# Mutating a minibinder against a PIN domain nuclease

The target is the PIN domain nuclease of a toxin-antitoxin system from Cytophagales. The site considered here spans several helices, their neighbouring loops and a small part of a strand.

Target sequence: MPLLLDTHALLWFIGGDNQLSAQARKLIEDPSNRVMVSTISLVEMTIKIKLNKLSLKKPLNEIYRDIRSAFIEVLPISPSHLIEYQNVPLYAEHRDPFDRLIIATAVVEKPEVISLDPKFQYYKDLVDIRW

Starting binder, 90 residues: QDSEGDLLLKIAFRRAISDGNEPAEVAVRAFRAAIEGYRREPEGFLEALREAFDRLRSSGLEGAEIIRLYRRVRAEQKSDAPDPDLEALL

Co-folded model of the target and the binder:
């Protein structure tokens, strides 16, 4: 089963954080599942750390190493993802460009999206969301 | 295509990372899983085991600690016979 992690799900898994649900943890740990994270999540982390809006429990290079060690695939941003972004509805309550590009990626790649973010539920008719 | 060794290595690393372990403990847990898989099916797990040894060496463990770990795991498996292919990875 293909899984696409949002940025927080990735960080909670890598950091061993209990905010990751038991179900999400089991899904990500299951070796039969293809686990992915978008390059856009890496961009989001980089920007938010610089802006002091995100603190990491370990250095960013250790996070990248753990992503690779956990066999988490980093998806590049493709032209198909960018084209699909134009079709993602813009809600007044959800304007985060990183999250909306993750949604566009999920429309194209058709994974289960692993996210706790209640604002992702606006897109439940477009993508499958699990927690 | 995923071998049994690939799947075993994936779950060992994913669980050890998810538990919040330090790099050395992650490498130790993955190594234990890989050497158990190698014992059961050497041809299917040799590459996974080589990767696990590489991770042990880069994890901050010293060579003597790696040798002691290897011997402990072999003894736990009741596999004291020399295995040249396995020992070449040390």
């Amino acid at each position: 089963m293909p899984l696409l992690l949002d940025t927080h799900a990735l960080l909670w898994f890598i950091g061993g954080d209990n905010q990751l649900s038991a179900q999400a943890r089991k899904l990500i740990e299951d070796p039969s599942n293809r686990v992915m994270v978008s390059t856009i999540s890496l961009v989001e982390m980089t920007i938010k750390i610089k802006l002091n809006k995100l603190s990491l429990k370990k250095p960013l290079n250790e996070i990248y190493r753990d992503i690779r060690s956990a066999f988490i695939e980093v998806l590049p941003i493709s032209p198909s993802h960018l084209i699909e972004y134009q079709n993602v509805p813009l809600y007044a309550e959800h304007r985060d460009p990183f999250d909306r590009l993750i949604i566009a990626t999920a429309v194209v790649e058709k994974p289960e999206v692993i996210s706790l973010d209640p604002k992702f539920q606006y897109y439940k008719d477009l993508v499958d969301i699990r927690w | 295509q995923d071998s049994e060794g690939d799947l075993l290595l994936k779950i060992a690393f994913r669980r050890a990372i998810s538990d919040g372990n330090e790099p050395a403990e992650v490498a130790v847990r993955a190594f234990r899983a890989a050497i158990e898989g190698y014992r059961r099916e050497p041809e299917g797990f040799l590459e996974a085991l080589r990767e696990a040894f590489d991770r042990l060496r880069s994890s901050g463990l010293e060579g003597a600690e790696i040798i002691r770990l290897y011997r402990r795991v072999r003894a736990e498996q009741k596999s004291d016979a020399p295995d040249p292919d396995l020992e070449a990875l040390l």

The structures and outcomes described here are computational predictions, likely but not measured or verified by experiment. Each mutant is made from, and compared with, the reference, meaning the best design so far. The first reference is the starting binder, which cannot be placed on the target with confidence.

## K to F at position 10, I to W at position 11

Binder K10 and I11 sit in helix 1, with no reliable contacts. Are two aromatic replacements expected to enhance or reduce affinity?

They are expected to reduce it. The mutant's placement is also uncertain, so contacts offer no explanation.

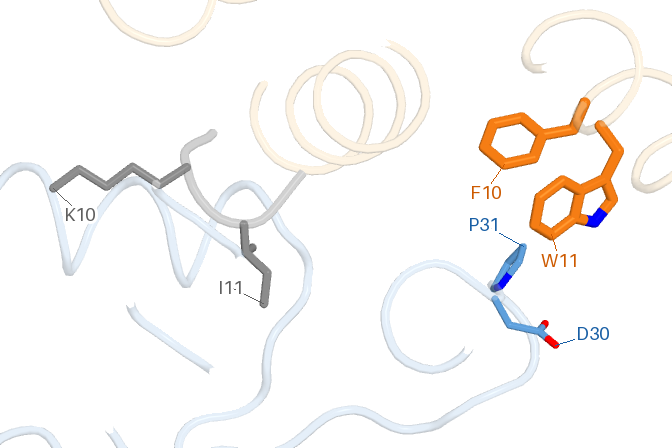
K to F at position 10 and I to W at position 11, old side chains gray and new orange, with target D30 and P31 in blue. Each close-up shows one of several predicted models, with close polar atoms joined by dashes; only those that persist from model to model count as bonds in the text.

## L to I at position 7, R to N at position 55

Binder L7 lies in helix 1 and R55 in helix 3, neither with a known partner. Does this mutant bind more tightly than the reference?

No, it is predicted to bind less tightly. It loses a positive charge, but without a dependable pose the cause stays open.

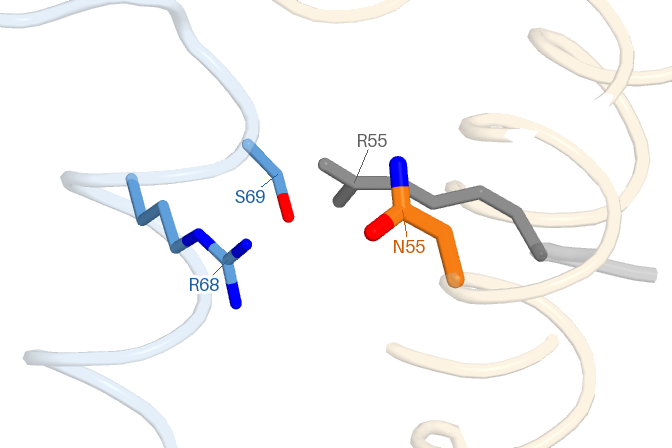
R to N at position 55, with target R68 and S69.

## R to E at position 14, S to Y at position 18

Binder R14 and S18, in helix 1, have no established contacts. How do a charge reversal and an added ring affect the thermodynamic favourability of binding?

Computed favourability goes down. No trustworthy interface emerges to show why.

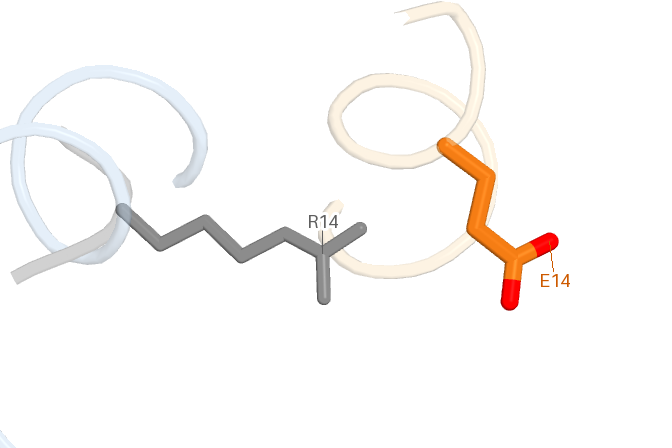
R to E at position 14, with no target residue near enough to draw.

## I to V at position 11, R to I at position 14

What binder I11 and R14 touch is still unknown. Going by binding, keep or toss these branched, hydrophobic replacements?

Toss; predicted binding worsens. The placement remains too uncertain to blame either mutation.

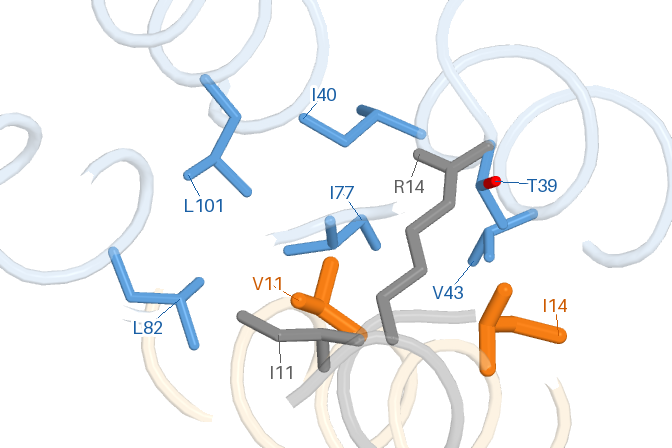
R to I at position 14 and I to V at position 11, with target residues including I40, V43 and I77.

## I to N at position 17, S to Y at position 18

Binder I17 and S18 are neighbours in helix 1, with no assignable partners. Should an amide and a phenol here enhance or reduce affinity?

Reduced affinity is expected. Again, no reliable complex accounts for it.

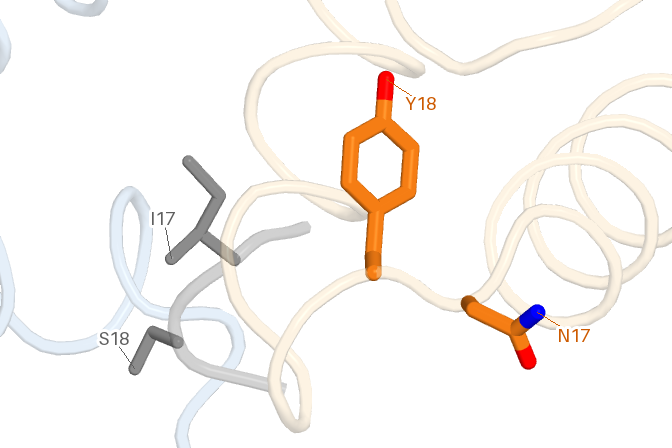
I to N at position 17 and S to Y at position 18, with no target residue in drawing range.

## I to R at position 11, S to F at position 18

Binder I11 and S18 still lack defined contacts. Does this mutant hold the target more tightly than the reference does?

Yes, far more tightly in the prediction, and it becomes the reference. A credible pose appears: binder R11 rests against target P31, and binder F18 meets target F13, G16, D17, L20 and R25. Arginine's long stem may suit the proline ring, but either mutation could drive the gain.

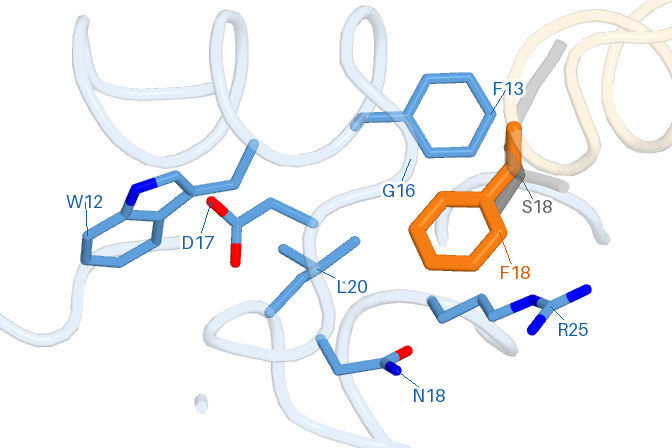
S to F at position 18, with target residues including F13, G16, L20 and R25.

## L to A at position 7, L to V at position 9

In helix 1, binder L7 touches target P31, and binder L9 touches target F71. How does shortening both affect the favourability of binding?

It falls sharply in the model. Both contacts persist, and binder F13 additionally reaches target S69. Smaller side chains may bury less surface, though the contacts alone do not explain the drop.

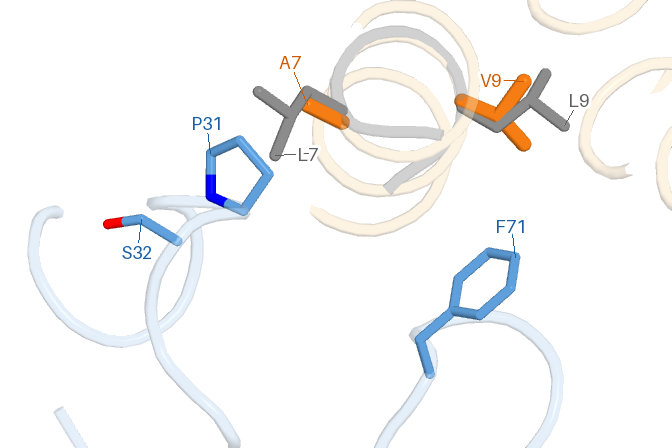
L to A at position 7 and L to V at position 9, with target P31, S32 and F71.

## F to L at position 13, R to P at position 55

Binder F13 lies against target F71. Binder R55 leans on target S69 and F71 and hydrogen-bonds to the S69 backbone. Keep or toss this pair of mutations?

Toss; modelled binding is much worse. Binder L13 still meets target F71, but P55 has no lasting contact, and binder L9 leaves F71. Proline cannot replace arginine's hydrogen bond and probably distorts helix 3.

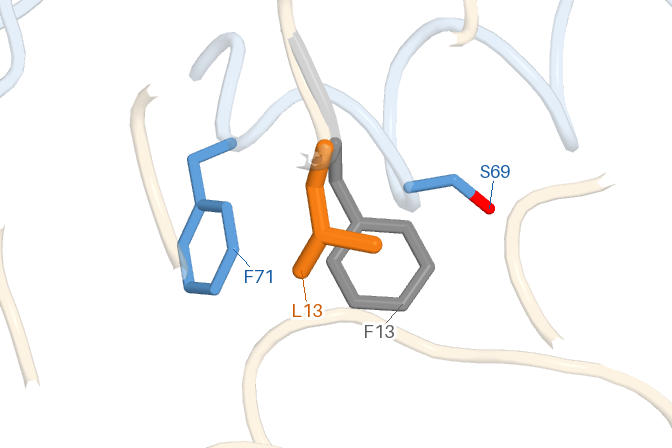
F to L at position 13, with target S69 and F71.

## F to Y at position 13, R to N at position 15, F to D at position 18

Binder F13 touches target F71, binder R15 forms a salt bridge with target E29, and binder F18 covers the patch around target F13 and R25. Are these helix 1 mutations expected to enhance or reduce affinity?

They are expected to reduce it greatly. Binder Y13 retains its partner, but N15 only grazes target E29. Binder D18 pairs with target R25, which loses its bridge to binder D19, and also sits near target E29. Exchanging attraction to E29 for repulsion plausibly outweighs the packing gained elsewhere.

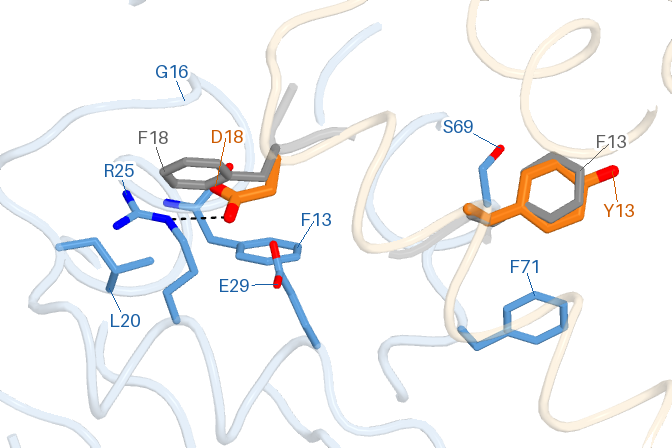
F to D at position 18 and F to Y at position 13, with target residues including R25, E29 and F71.

## L to I at position 7, F to S at position 18

Binder L7 meets target P31, while binder F18 spreads over target F13, G16, D17, L20 and R25. Does this mutant bind more tightly than the reference?

Yes, it is predicted to bind much more tightly, and both mutations carry forward. Binder I7 stays on target P31. The restored S18 touches target F13 and hydrogen-bonds to R25 and E29, suggesting that a small hydroxyl suits these charged neighbours. Binder D54 also gains a salt bridge with target R68.

This reference differs from the start only by I7 and R11, which points to R11 as the likelier source of the earlier gain.

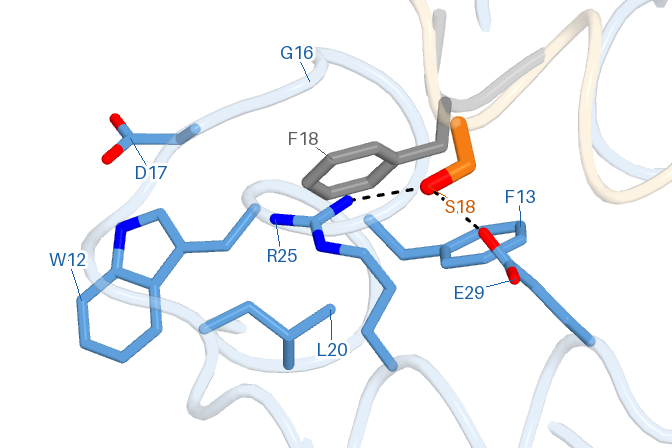
F to S at position 18, with target residues including F13, R25 and E29.

## R to Q at position 11, E to Q at position 41, D to S at position 54

Binder R11 rests on target P31, binder D54 pairs with target R68, and the binder's loop residue E41 has no regular partner. How does neutralising all three affect the favourability of binding?

Predicted favourability drops steeply. Binder Q11 still touches target P31 and Q41 stays unengaged, but S54 loses the salt bridge. Binder R55 also releases the target's R68 backbone and F71, so a loosened helix 3 may be part of the cost.

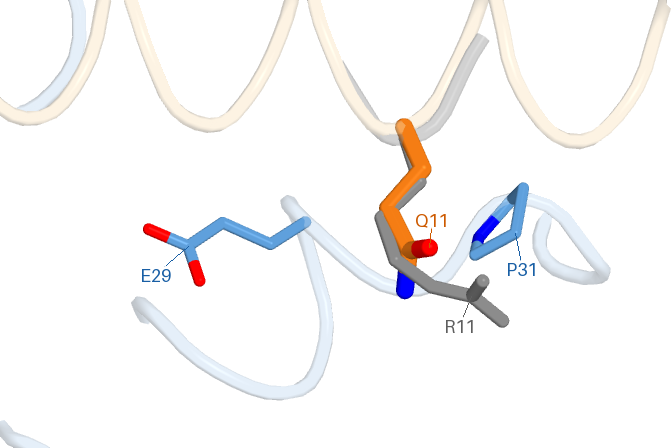
R to Q at position 11, with target E29 and P31.

## D to Q at position 54, S to E at position 59

In helix 3, binder D54 bridges to target R68, and binder S59 brushes target R65 and S69. Keep or toss this relocation of a negative charge?

Toss; computed binding worsens. Binder Q54 makes no stable contact, while E59 hydrogen-bonds to target S69 but approaches the acidic target D66. The lost bridge and new repulsion probably outweigh that bond.

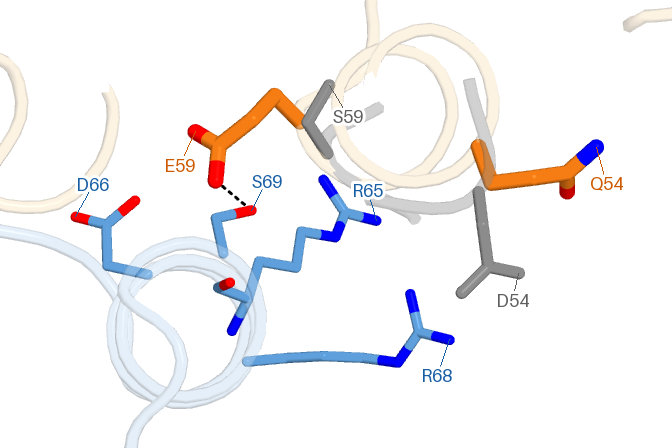
S to E at position 59 and D to Q at position 54, with target R65, D66, R68 and S69.

## K to Y at position 10, R to Q at position 11

Binder K10 and R11 both lie against target P31, and K10 also hydrogen-bonds to its backbone and touches target F71. Is replacing both expected to enhance or reduce affinity?

A large reduction is expected, and the pose becomes uncertain. This target loop may favour long, basic side chains. Both mutants carrying Q11 fare badly, although neither isolates it.

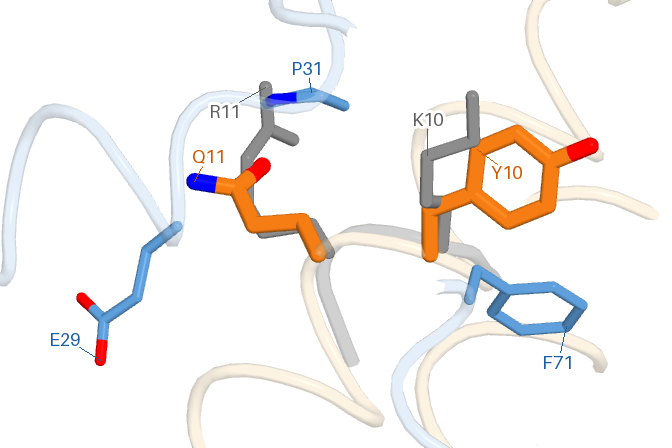
K to Y at position 10 and R to Q at position 11, with target E29, P31 and F71.

## S to V at position 18, S to L at position 58

Binder S18 hydrogen-bonds to target R25 and E29, and binder S58, in helix 3, to target R68. Does the more hydrophobic mutant bind more tightly?

No, far less tightly according to the model, which can no longer place it reliably. Neither new side chain can hydrogen-bond, a likely drawback beside charged partners.

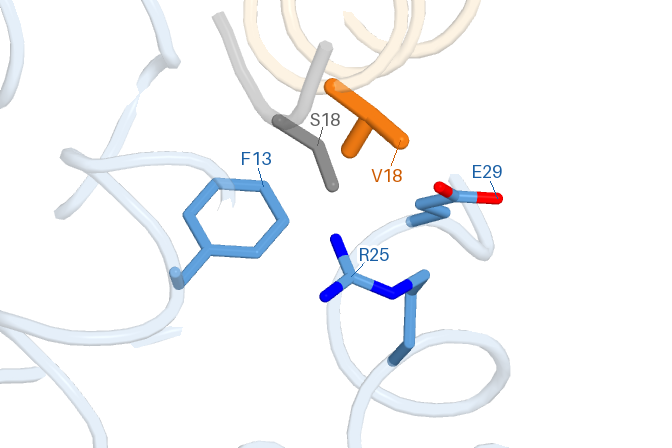
S to V at position 18, with target F13, R25 and E29.

## I to N at position 17, G to Y at position 60

Binder I17 nestles among target I14, D66, S69 and A70, while binder G60, in a loop, skims target R65. How do these mutations affect the favourability of binding?

It is computed to fall a long way, leaving no dependable pose. Asparagine may be too polar for that partly hydrophobic patch, and tyrosine may strain the loop.

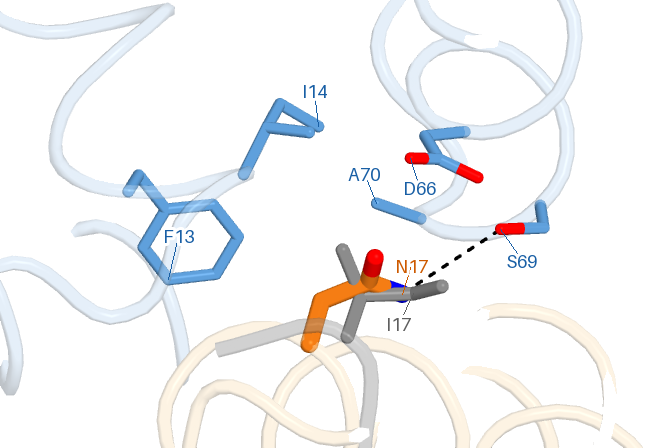
I to N at position 17, with target F13, I14, D66, S69 and A70.

## E to S at position 22, S to A at position 59, K to G at position 78

Binder E22 and K78 occupy loops without persistent target contacts, and binder S59 only grazes target R65 and S69. Keep or toss the three smaller residues?

Toss; predicted binding is far worse. None of them engages the target steadily. Despite some new contacts elsewhere, target R68 loses its salt bridge with binder D54 and its backbone hydrogen bond with binder R55, suggesting an indirect shift of helix 3.

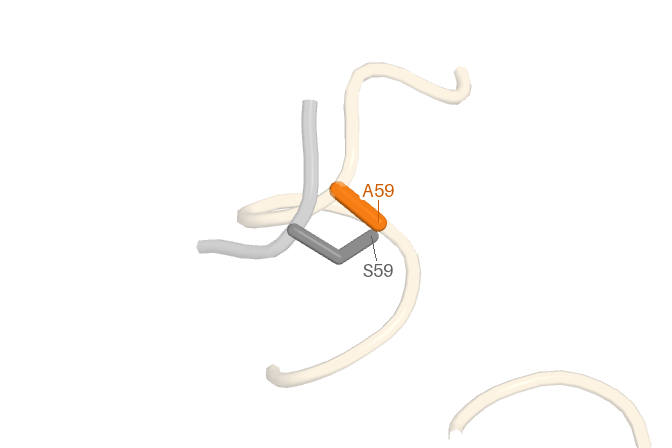
S to A at position 59, with no target residue close enough to show.

## R to E at position 14, R to D at position 15

Binder R14 hydrogen-bonds to the backbone of target I28, D30, N33, A70 and F71, and presses against E29, V35 and A70. Binder R15 pairs with target E29. Should reversing both charges enhance or reduce affinity?

It is expected to reduce affinity severely, and no convincing pose remains. Carboxylates cannot donate hydrogen bonds to backbone carbonyls and would probably repel target E29.

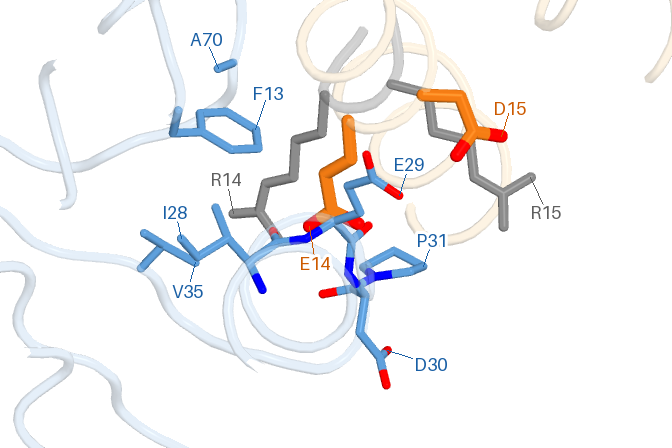
R to E at position 14 and R to D at position 15, overlaid on the reference pose, with target residues including I28, E29, D30 and A70.

## F to T at position 13, G to Q at position 60

Binder F13 covers target S69 and F71, and binder G60 lightly touches target R65. Does this mutant bind more tightly than the reference?

No, its modelled binding is much weaker. Binder T13 reaches target S69 but not F71, Q60 finds no steady partner, and binder R15 loses its bridge to target E29. Lost aromatic packing is a plausible contributor.

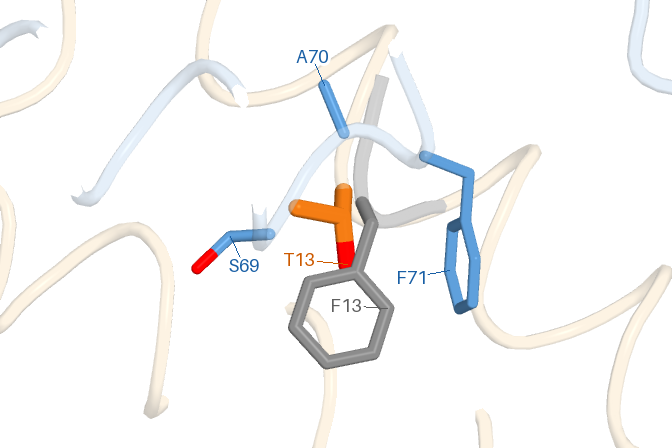
F to T at position 13, with target S69, A70 and F71.

## D to M at position 6, I to L at position 7, L to V at position 9

In helix 1, binder I7 meets target P31, while binder D6 and L9 have no consistent contact in this reference. How do the three mutations affect the favourability of binding?

Predicted favourability goes up, and all three are kept. Binder M6 brushes target F71, L7 stays on target P31, and V9 remains unengaged. Methionine may suit the aromatic neighbour better than aspartate does, but the contacts explain little. V9 also appeared in a much poorer mutant, so that loss may reflect A7 or the different background.

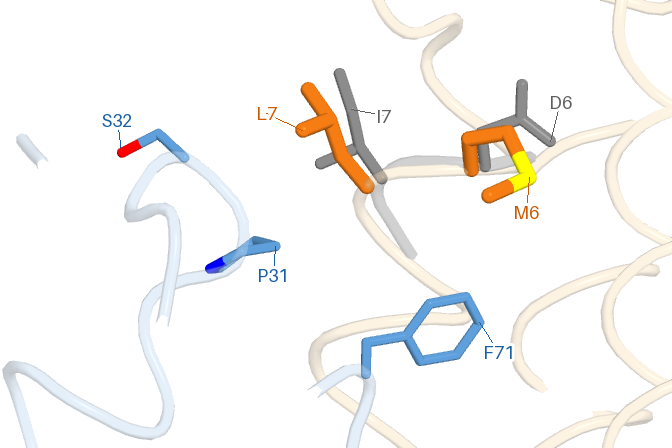
I to L at position 7 and D to M at position 6, with target P31, S32 and F71.

## The resulting design and what the target wants

This last mutant is the best overall, with far better predicted binding than the start. Its net mutations are D to M at position 6, L to V at position 9 and I to R at position 11.

Final binder: QDSEGMLLVKRAFRRAISDGNEPAEVAVRAFRAAIEGYRREPEGFLEALREAFDRLRSSGLEGAEIIRLYRRVRAEQKSDAPDPDLEALL

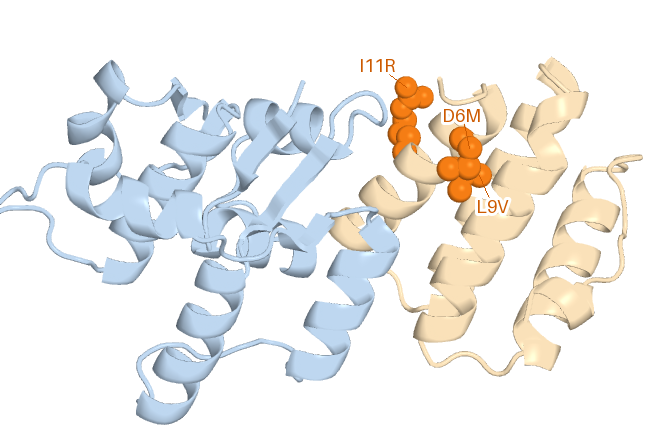
The final complex, target pale blue and binder pale orange, with side chains that differ from the start as orange spheres.

The predictions favour an interface carried mainly by binder helix 1. There, R14 hydrogen-bonds to the target backbone, and R15 pairs with target E29. Binder K10, R11 and a leucine or isoleucine at position 7 gather around target P31. Binder F13 offers a ring to target F71, and binder I17 a hydrophobic side chain to target I14 and A70. Position 18 does best as a small, polar serine beside target R25. On helix 3, the model favours an acidic D54 for the side chain of target R68, and R55 for its backbone.

The predictions disfavour acids near target E29 or D66, proline in helix 3, and the removal of helix 1's basic or hydrophobic contact residues. Because every mutant combines mutations, each single-position preference remains an inference.